# Side-chain replacements in a minibinder for a DUF4326 protein

The target was a DUF4326 domain-containing protein from Cyanophyceae, possibly represented by just one domain.

Target sequence: MNLQLMNGKVTGFVGKNKIYIGRENRRYQLAPSPLANPYVIGRDGNRTEIIAKYRLWLWHNIQHWQKTRELNPVIEELLNICERLSQGQSLIFTCWCSPKACHGEVLIRCVHWMMQQDFTS

Starting binder, 65 residues: QKVLSPREQQVLFYYVTEGLEKLGKELLEKYGGKSPEEFKKVVKKIAEEEGSESLEVLAKELENQ

Predicted starting complex, target first:
């Protein structure tokens, strides 16, 4: 599996093998990613706390899909990423926060976990 | 071929996304077949030892199951 997390200001946010994972940004013409962290530093806690909330939120999306097989934009994006990686593509998640800790680190490990799992019901 | 229960999948998910994949797999091998109460106790103990907020959240979630 070849998946990296890079700051979009360094590598560019958009490209053939780049996947933006942040919130809407009109200056850079970036639509919000379904994988963006819905929790905001300050409003919802400090950096460590919102990353923990993101992990729980992400788990609940996956669990819901496993129980119901109902797709939503979060699961659709995750499954598409896993499929592209299984086809041998190299992908880069682009964010605003690297090298500071952010939800992108959780997300990379989530994808790694999904590709290791046998999703038998 | 191993089939993980929802509880086991959640534990593995949390440990992997925390960067503790090896520890998570070892935990499931040693305690995955134990009673739910024994399993929850071990998860809680490890969360305290690691000082991890995310693993503390996991322990709380398991108590509600």
């Amino acid at each position: 599996m070849n998946l990296q997390l890079m700051n979009g200001k360094v590598t560019g946010f958009v490209g053939k093998n780049k996947i933006y994972i942040g919130r809407e940004n009109r200056r850079y013409q970036l639509a919000p990613s379904p994988l963006a962290n819905p929790y905001v530093i300050g409003r919802d806690g400090n950096r460590t706390e919102i990353i923990a909330k993101y992990r729980l939120w992400l788990w609940h999306n996956i669990q819901h899909w496993q129980k119901t097989r109902e797709l939503n934009p979060v699961i659709e994006e995750l499954l598409n990423i896993c499929e592209r990686l299984s086809q041998g593509q190299s992908l880069i998640f682009t964010c605003w926060c690297s090298p500071k800790a952010c939800h992108g680190e959780v997300l990379i490990r989530c994808v790694h976990w999904m590709m290791q799992q046998d999703f038998t019901s | 071929q191993k089939v993980l229960s929802p509880r086991e999948q959640q534990v593995l998910f949390y440990y992997v996304t925390e960067g503790l994949e090896k520890l998570g797999k070892e935990l499931l091998e040693k305690y995955g077949g134990k009673s739910p109460e024994e399993f929850k106790k071990v998860v809680k103990k490890i969360a305290e030892e690691e000082g991890s907020e995310s693993l503390e959240v996991l322990a709380k979630e398991l108590e509600n199951q």

The site lay on helical stretches of the target, from Thr48 to Gln63 and from Val106 to Trp113. It combined nonpolar side chains, including Leu56, Trp59 and Trp113, with charged ones such as Glu49, Arg55 and Arg109. The binder faced it mainly with helices 1 and 4. All structures and binding outcomes here were computed, not measured.

## E18D

Binder Glu18, in helix 1, formed a salt bridge with target Arg55. Once E18D was in the sequence, predicted affinity was lower. Aspartate kept the bridge, and small contacts appeared elsewhere, but binder Ser54 lost its hydrogen bond to Arg55 and binder Val16 left target Arg109. The shorter acid may have held Arg55 less favorably.

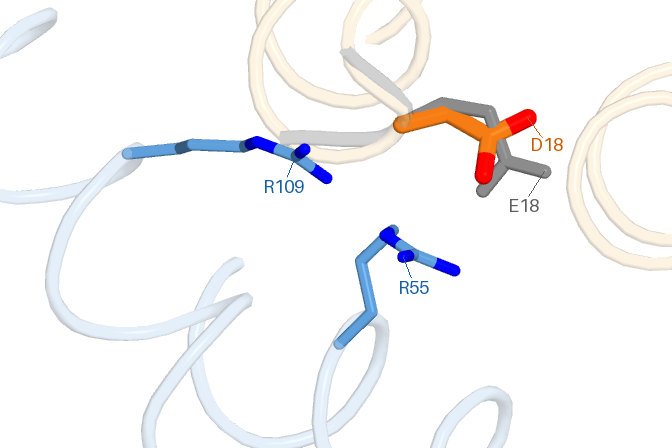
E18D with target Arg55 and Arg109, showing the old side chain in gray, the new one in orange and target residues in blue. Only one of the repeated predictions is pictured each time, with dashes for its possible hydrogen bonds; the text counts only contacts that most of the models share.

## L12R

Binder Leu12, in helix 1, packed against target Trp113. The L12R form was predicted to grip the target less tightly. Arginine only grazed target Trp113 and Gln117, and binder residues 16, 17 and 21 each lost a contact. A charged side chain was probably a poorer cover for the indole ring.

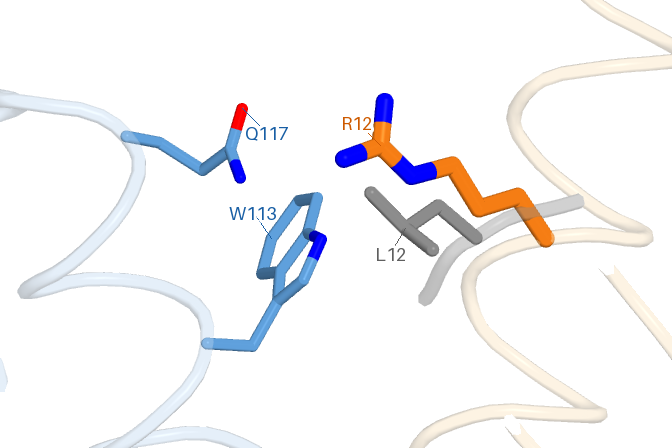
L12R with target Trp113 and Gln117.

## E61K

Binder Glu61, in helix 4, rested on target Leu56. E61K left the binder weaker in the model. Lysine scarcely reached Leu56. Reversing the charge may also have mattered, since target Lys53 and Arg55 lay on the same helix.

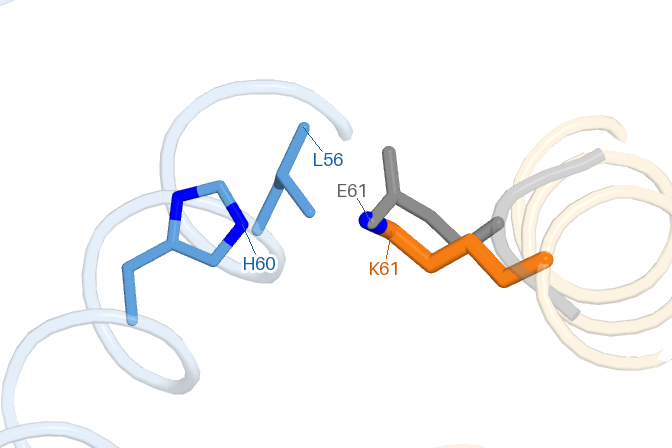
E61K with target Leu56 and His60.

## F13N

Binder Phe13, in helix 1, sat among target Arg55, Leu58, Trp59, Ile62, Cys110 and Trp113. With F13N in place, predicted affinity fell sharply, and no reliable bound structure emerged. A small polar amide presumably could not fill this largely hydrophobic pocket.

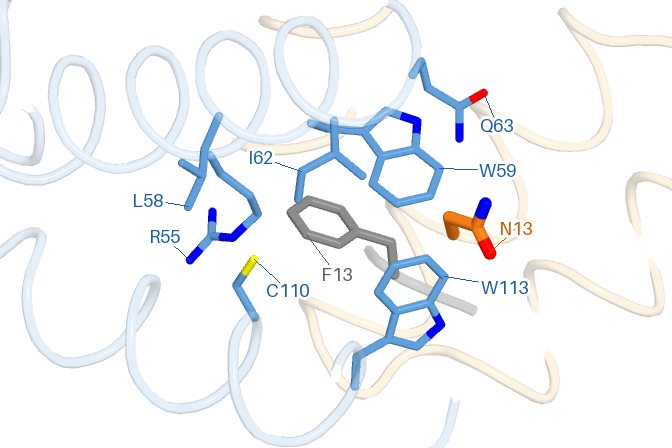
F13N with target residues including Leu58, Trp59, Ile62 and Trp113.

## T17W/E21N

Binder Thr17, in helix 1, hydrogen-bonded to target Arg55 and Arg109 and touched Val106 and Cys110. Binder Glu21, in helix 2, hydrogen-bonded to target His112 and Gln116. The T17W/E21N form had a far looser predicted grip and could not be placed with confidence. Crowding by tryptophan, loss of the glutamate's bonds, or both could have been responsible.

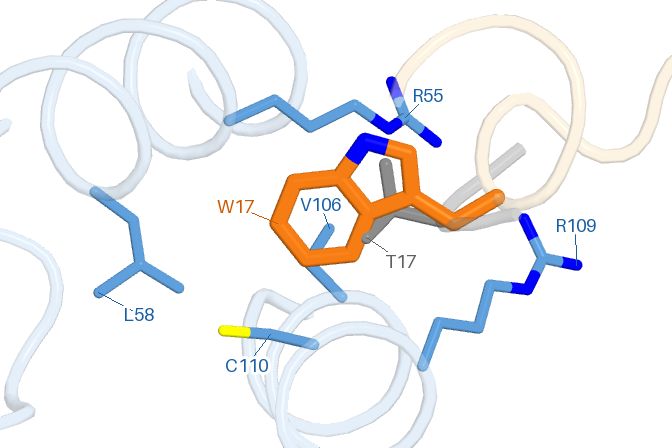
T17W with target Arg55, Leu58, Val106, Arg109 and Cys110.

## G19V

Binder Gly19, in the loop after helix 1, only brushed target Arg109. G19V made the predicted binding much weaker, with no dependable pose. So faint a contact did not explain this. Glycine tolerates backbone angles that valine cannot, so the turn may have been distorted.

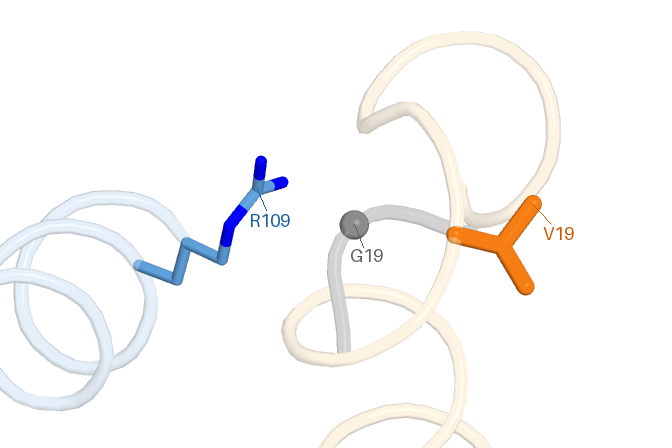
G19V with target Arg109.

## E21T

This variant changed only binder Glu21, the partner of target His112 and Gln116. Once E21T was present, computed affinity was far lower and the binding pose was uncertain. Threonine was probably too short to make the same hydrogen bonds, and its branched side chain is less suited to a helix.

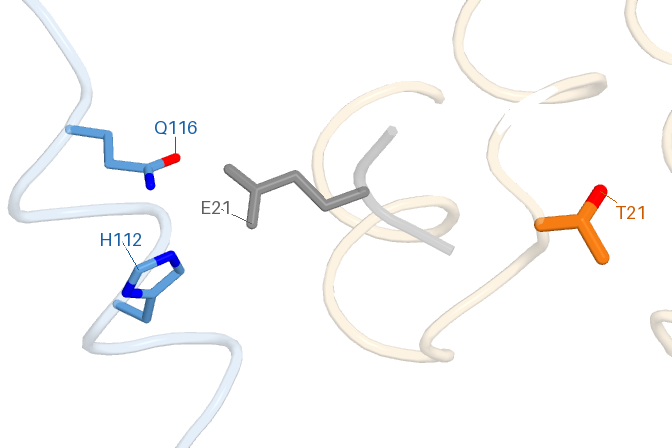
E21T, laid onto the earlier design's pose, with target His112 and Gln116.

## E21M

Methionine next replaced the same hydrogen-bonding glutamate. The E21M form was expected to hold the target less tightly. Met21 found no lasting contact, while binder Val16 and Ser54 stopped packing on target Arg109 and Arg55, respectively. Length without a polar tip was apparently insufficient, although methionine's ease in helices may explain why it cost less than threonine.

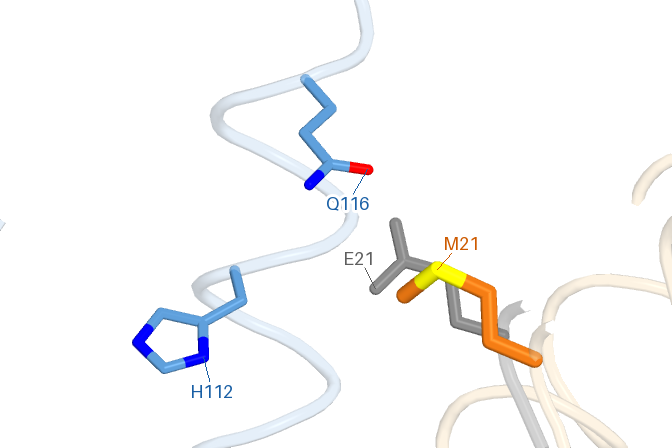
E21M with target His112 and Gln116.

## Q9Y/F13L

In helix 1, binder Gln9 lightly touched target Trp59, Gln66 and Trp113, while Phe13 filled the neighboring pocket. Q9Y/F13L left a far weaker predicted binder that lacked a credible pose. Leucine may have underfilled the pocket, but its effect could not be separated from that of the tyrosine.

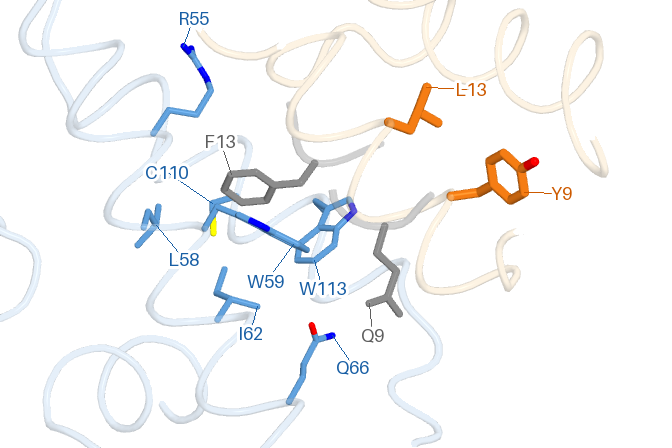
Q9Y/F13L, laid onto the earlier design's pose, with target residues including Trp59, Gln66 and Trp113.

## Y14F/E53V

Binder Tyr14, in helix 1, lay against target Arg55, Leu56 and Trp59. Binder Glu53, in helix 4, sat near the like charge of target Glu49. With Y14F/E53V in the sequence, predicted affinity was higher, and this variant became the best design so far.

Phe14 kept the packing on Arg55 and Leu56, Val53 settled against target Thr48 and Glu49, and binder Gln9 now packed on Trp59. Relief of charge repulsion was a plausible cause, as was removal of the tyrosine hydroxyl from a nonpolar contact. Neither replacement was tested alone.

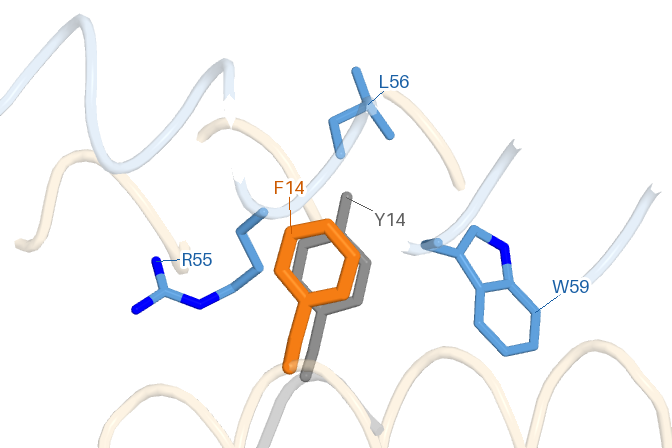
Y14F with target Arg55, Leu56 and Trp59.

## F14V/T17I

In that new background, binder Phe14 covered target Arg55 and Leu56, and Thr17 hydrogen-bonded to Arg55. The F14V/T17I form gripped less tightly in the prediction. Ile17 reached target Trp113 but gave up the bonds to Arg55. Val14 hardly met its partners, and binder Phe13 lost contact with Arg55 and Leu58. Shrinking residue 14 may have loosened the core, though isoleucine could also have contributed.

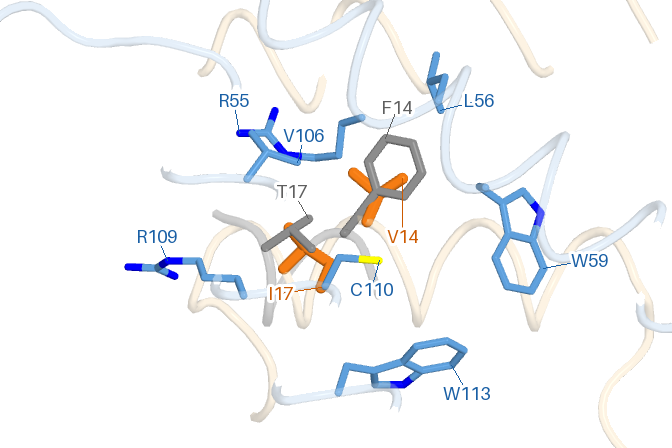
F14V/T17I with target residues including Arg55, Leu56, Arg109 and Trp113.

## V16L

Binder Val16, in helix 1, packed on target Trp113. V16L left the binder weaker by prediction. Leucine retained Trp113 and added target Arg109, so the contacts did not account for the loss.

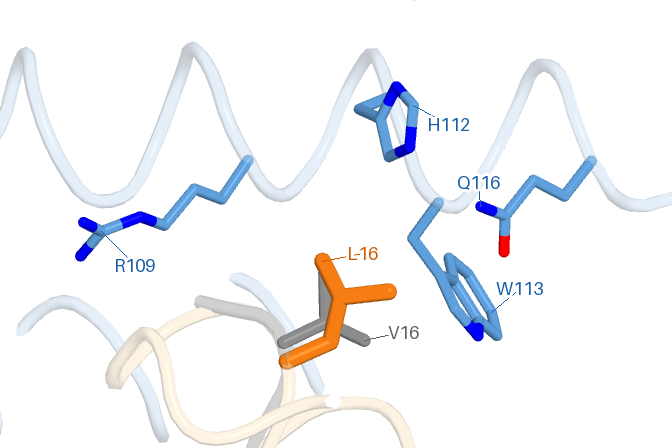
V16L with target Arg109, His112, Trp113 and Gln116.

## F13I/S54V

Binder Phe13 occupied the hydrophobic pocket, and Ser54, in helix 4, hydrogen-bonded to target Arg55. Once F13I/S54V was introduced, expected affinity dropped steeply and no convincing complex was found. Isoleucine lacks the broad ring and valine lacks the hydroxyl, so either could have been to blame.

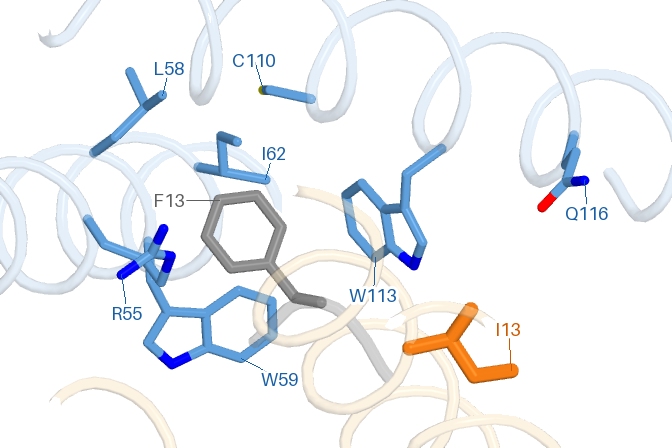
F13I, laid onto the earlier design's pose, with target residues including Leu58, Trp59, Ile62 and Trp113.

## V57I

Binder Val57, in helix 4, touched target Leu56. The V57I form was predicted to grip more tightly and was carried forward with Y14F/E53V. Isoleucine kept Leu56 and also reached target Ala52. Its extra carbon probably filled space beside that small residue.

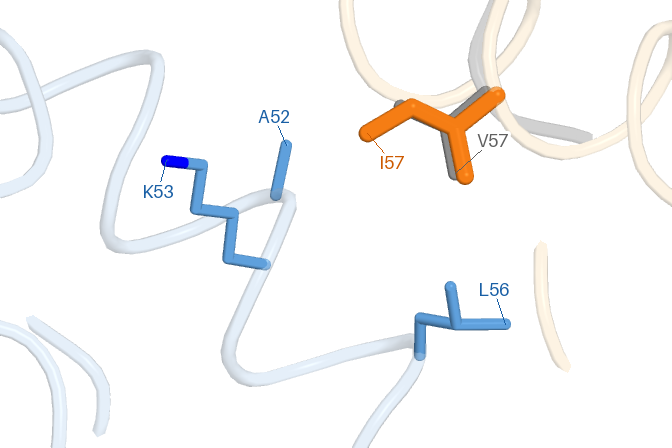
V57I with target Ala52, Lys53 and Leu56.

## T17M

Binder Thr17 still hydrogen-bonded to target Arg55 and packed on Val106, Arg109 and Cys110. T17M left the binder stronger in the model and joined the best design so far.

Methionine packed on all four residues and on Trp113, and made a backbone hydrogen bond to Arg109. Binder Phe14 traded contact with target Trp59 for Ala52, and binder Glu61 gained a hydrogen bond to target His60. The flexible, unbranched side chain apparently fitted well enough to outweigh losing both threonine's bonds to Arg55 and the salt bridge from binder Glu18.

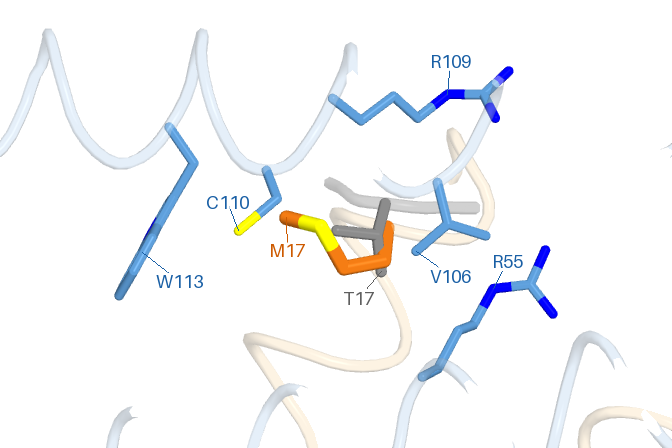
T17M with target Arg55, Val106, Arg109, Cys110 and Trp113.

## M17T/E18D

Binder Met17 stretched from target Arg55 to Trp113, while Glu18 packed on Arg55. With M17T/E18D in place, predicted affinity was much lower. The hydrogen bonds and salt bridge to Arg55 returned, but residue 17 no longer reached Trp113. This agreed with the separate comparisons at both positions and suggested that these polar bonds could not make up for poorer packing.

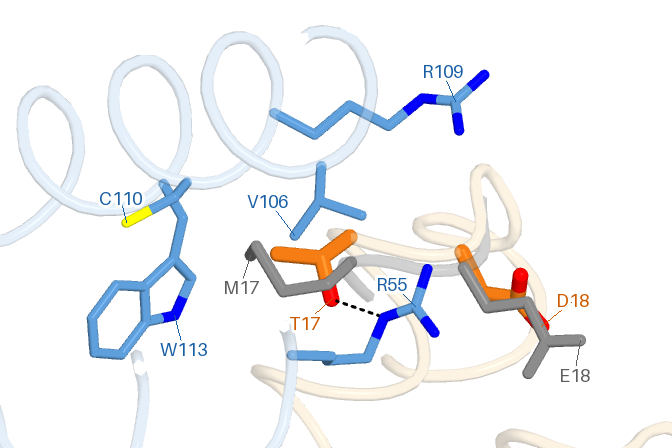
M17T/E18D with target Arg55, Val106, Arg109, Cys110 and Trp113.

## E61F

Binder Glu61 now packed on target Leu56 and hydrogen-bonded to His60. The E61F form was computed to grip far less tightly, and its placement was unresolved. Phenylalanine could not keep the hydrogen bond and may have been too bulky here.

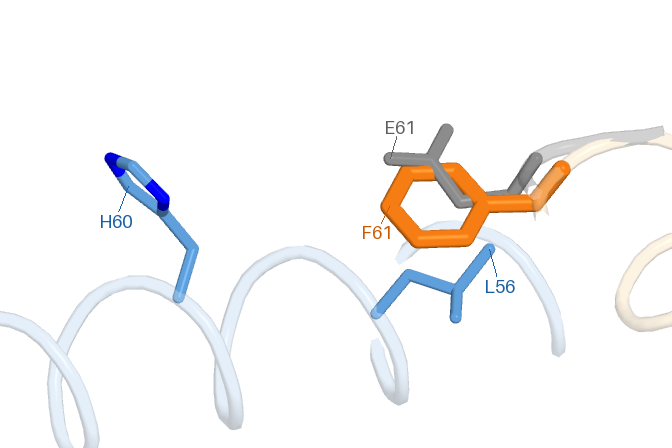
E61F with target Leu56 and His60.

## The resulting design

The best design overall carried Y14F/T17M/E53V/V57I. It had a confidently modelled interface and was predicted to bind far better than the starting binder.

Final sequence: QKVLSPREQQVLFFYVMEGLEKLGKELLEKYGGKSPEEFKKVVKKIAEEEGSVSLEILAKELENQ

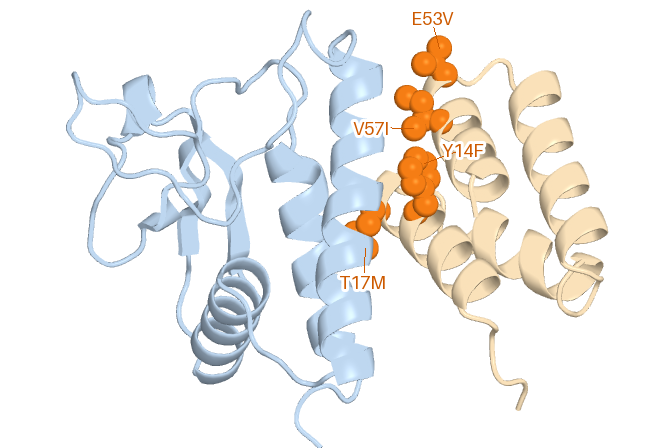
The final complex, with the target in pale blue, the binder in pale orange and side chains that differ from the start as orange spheres.

## What this target wants from a binder

The predictions favored a hydrophobic core on binder helix 1. Phe13 filled the pocket between target Trp59 and Trp113, an aromatic ring at position 14 covered Arg55 and Leu56, and flexible Met17 lay against Val106, Arg109, Cys110 and Trp113. On helix 4, they favored isoleucine at 57 beside target Ala52 and, in combination with Phe14, uncharged valine at 53 beside target Glu49.

Around this core, the models preferred keeping binder Leu12, Val16, Gly19 and the glutamates at 18, 21 and 61, although Glu21 was not among the final contacts. Ser54 retained its hydrogen bond to target Arg55. The changes to avoid, by these predictions, were shrinking residue 13, shortening the acid at 18, putting valine in the glycine turn, and placing a positive charge at 12 or 61 or a large ring at 61.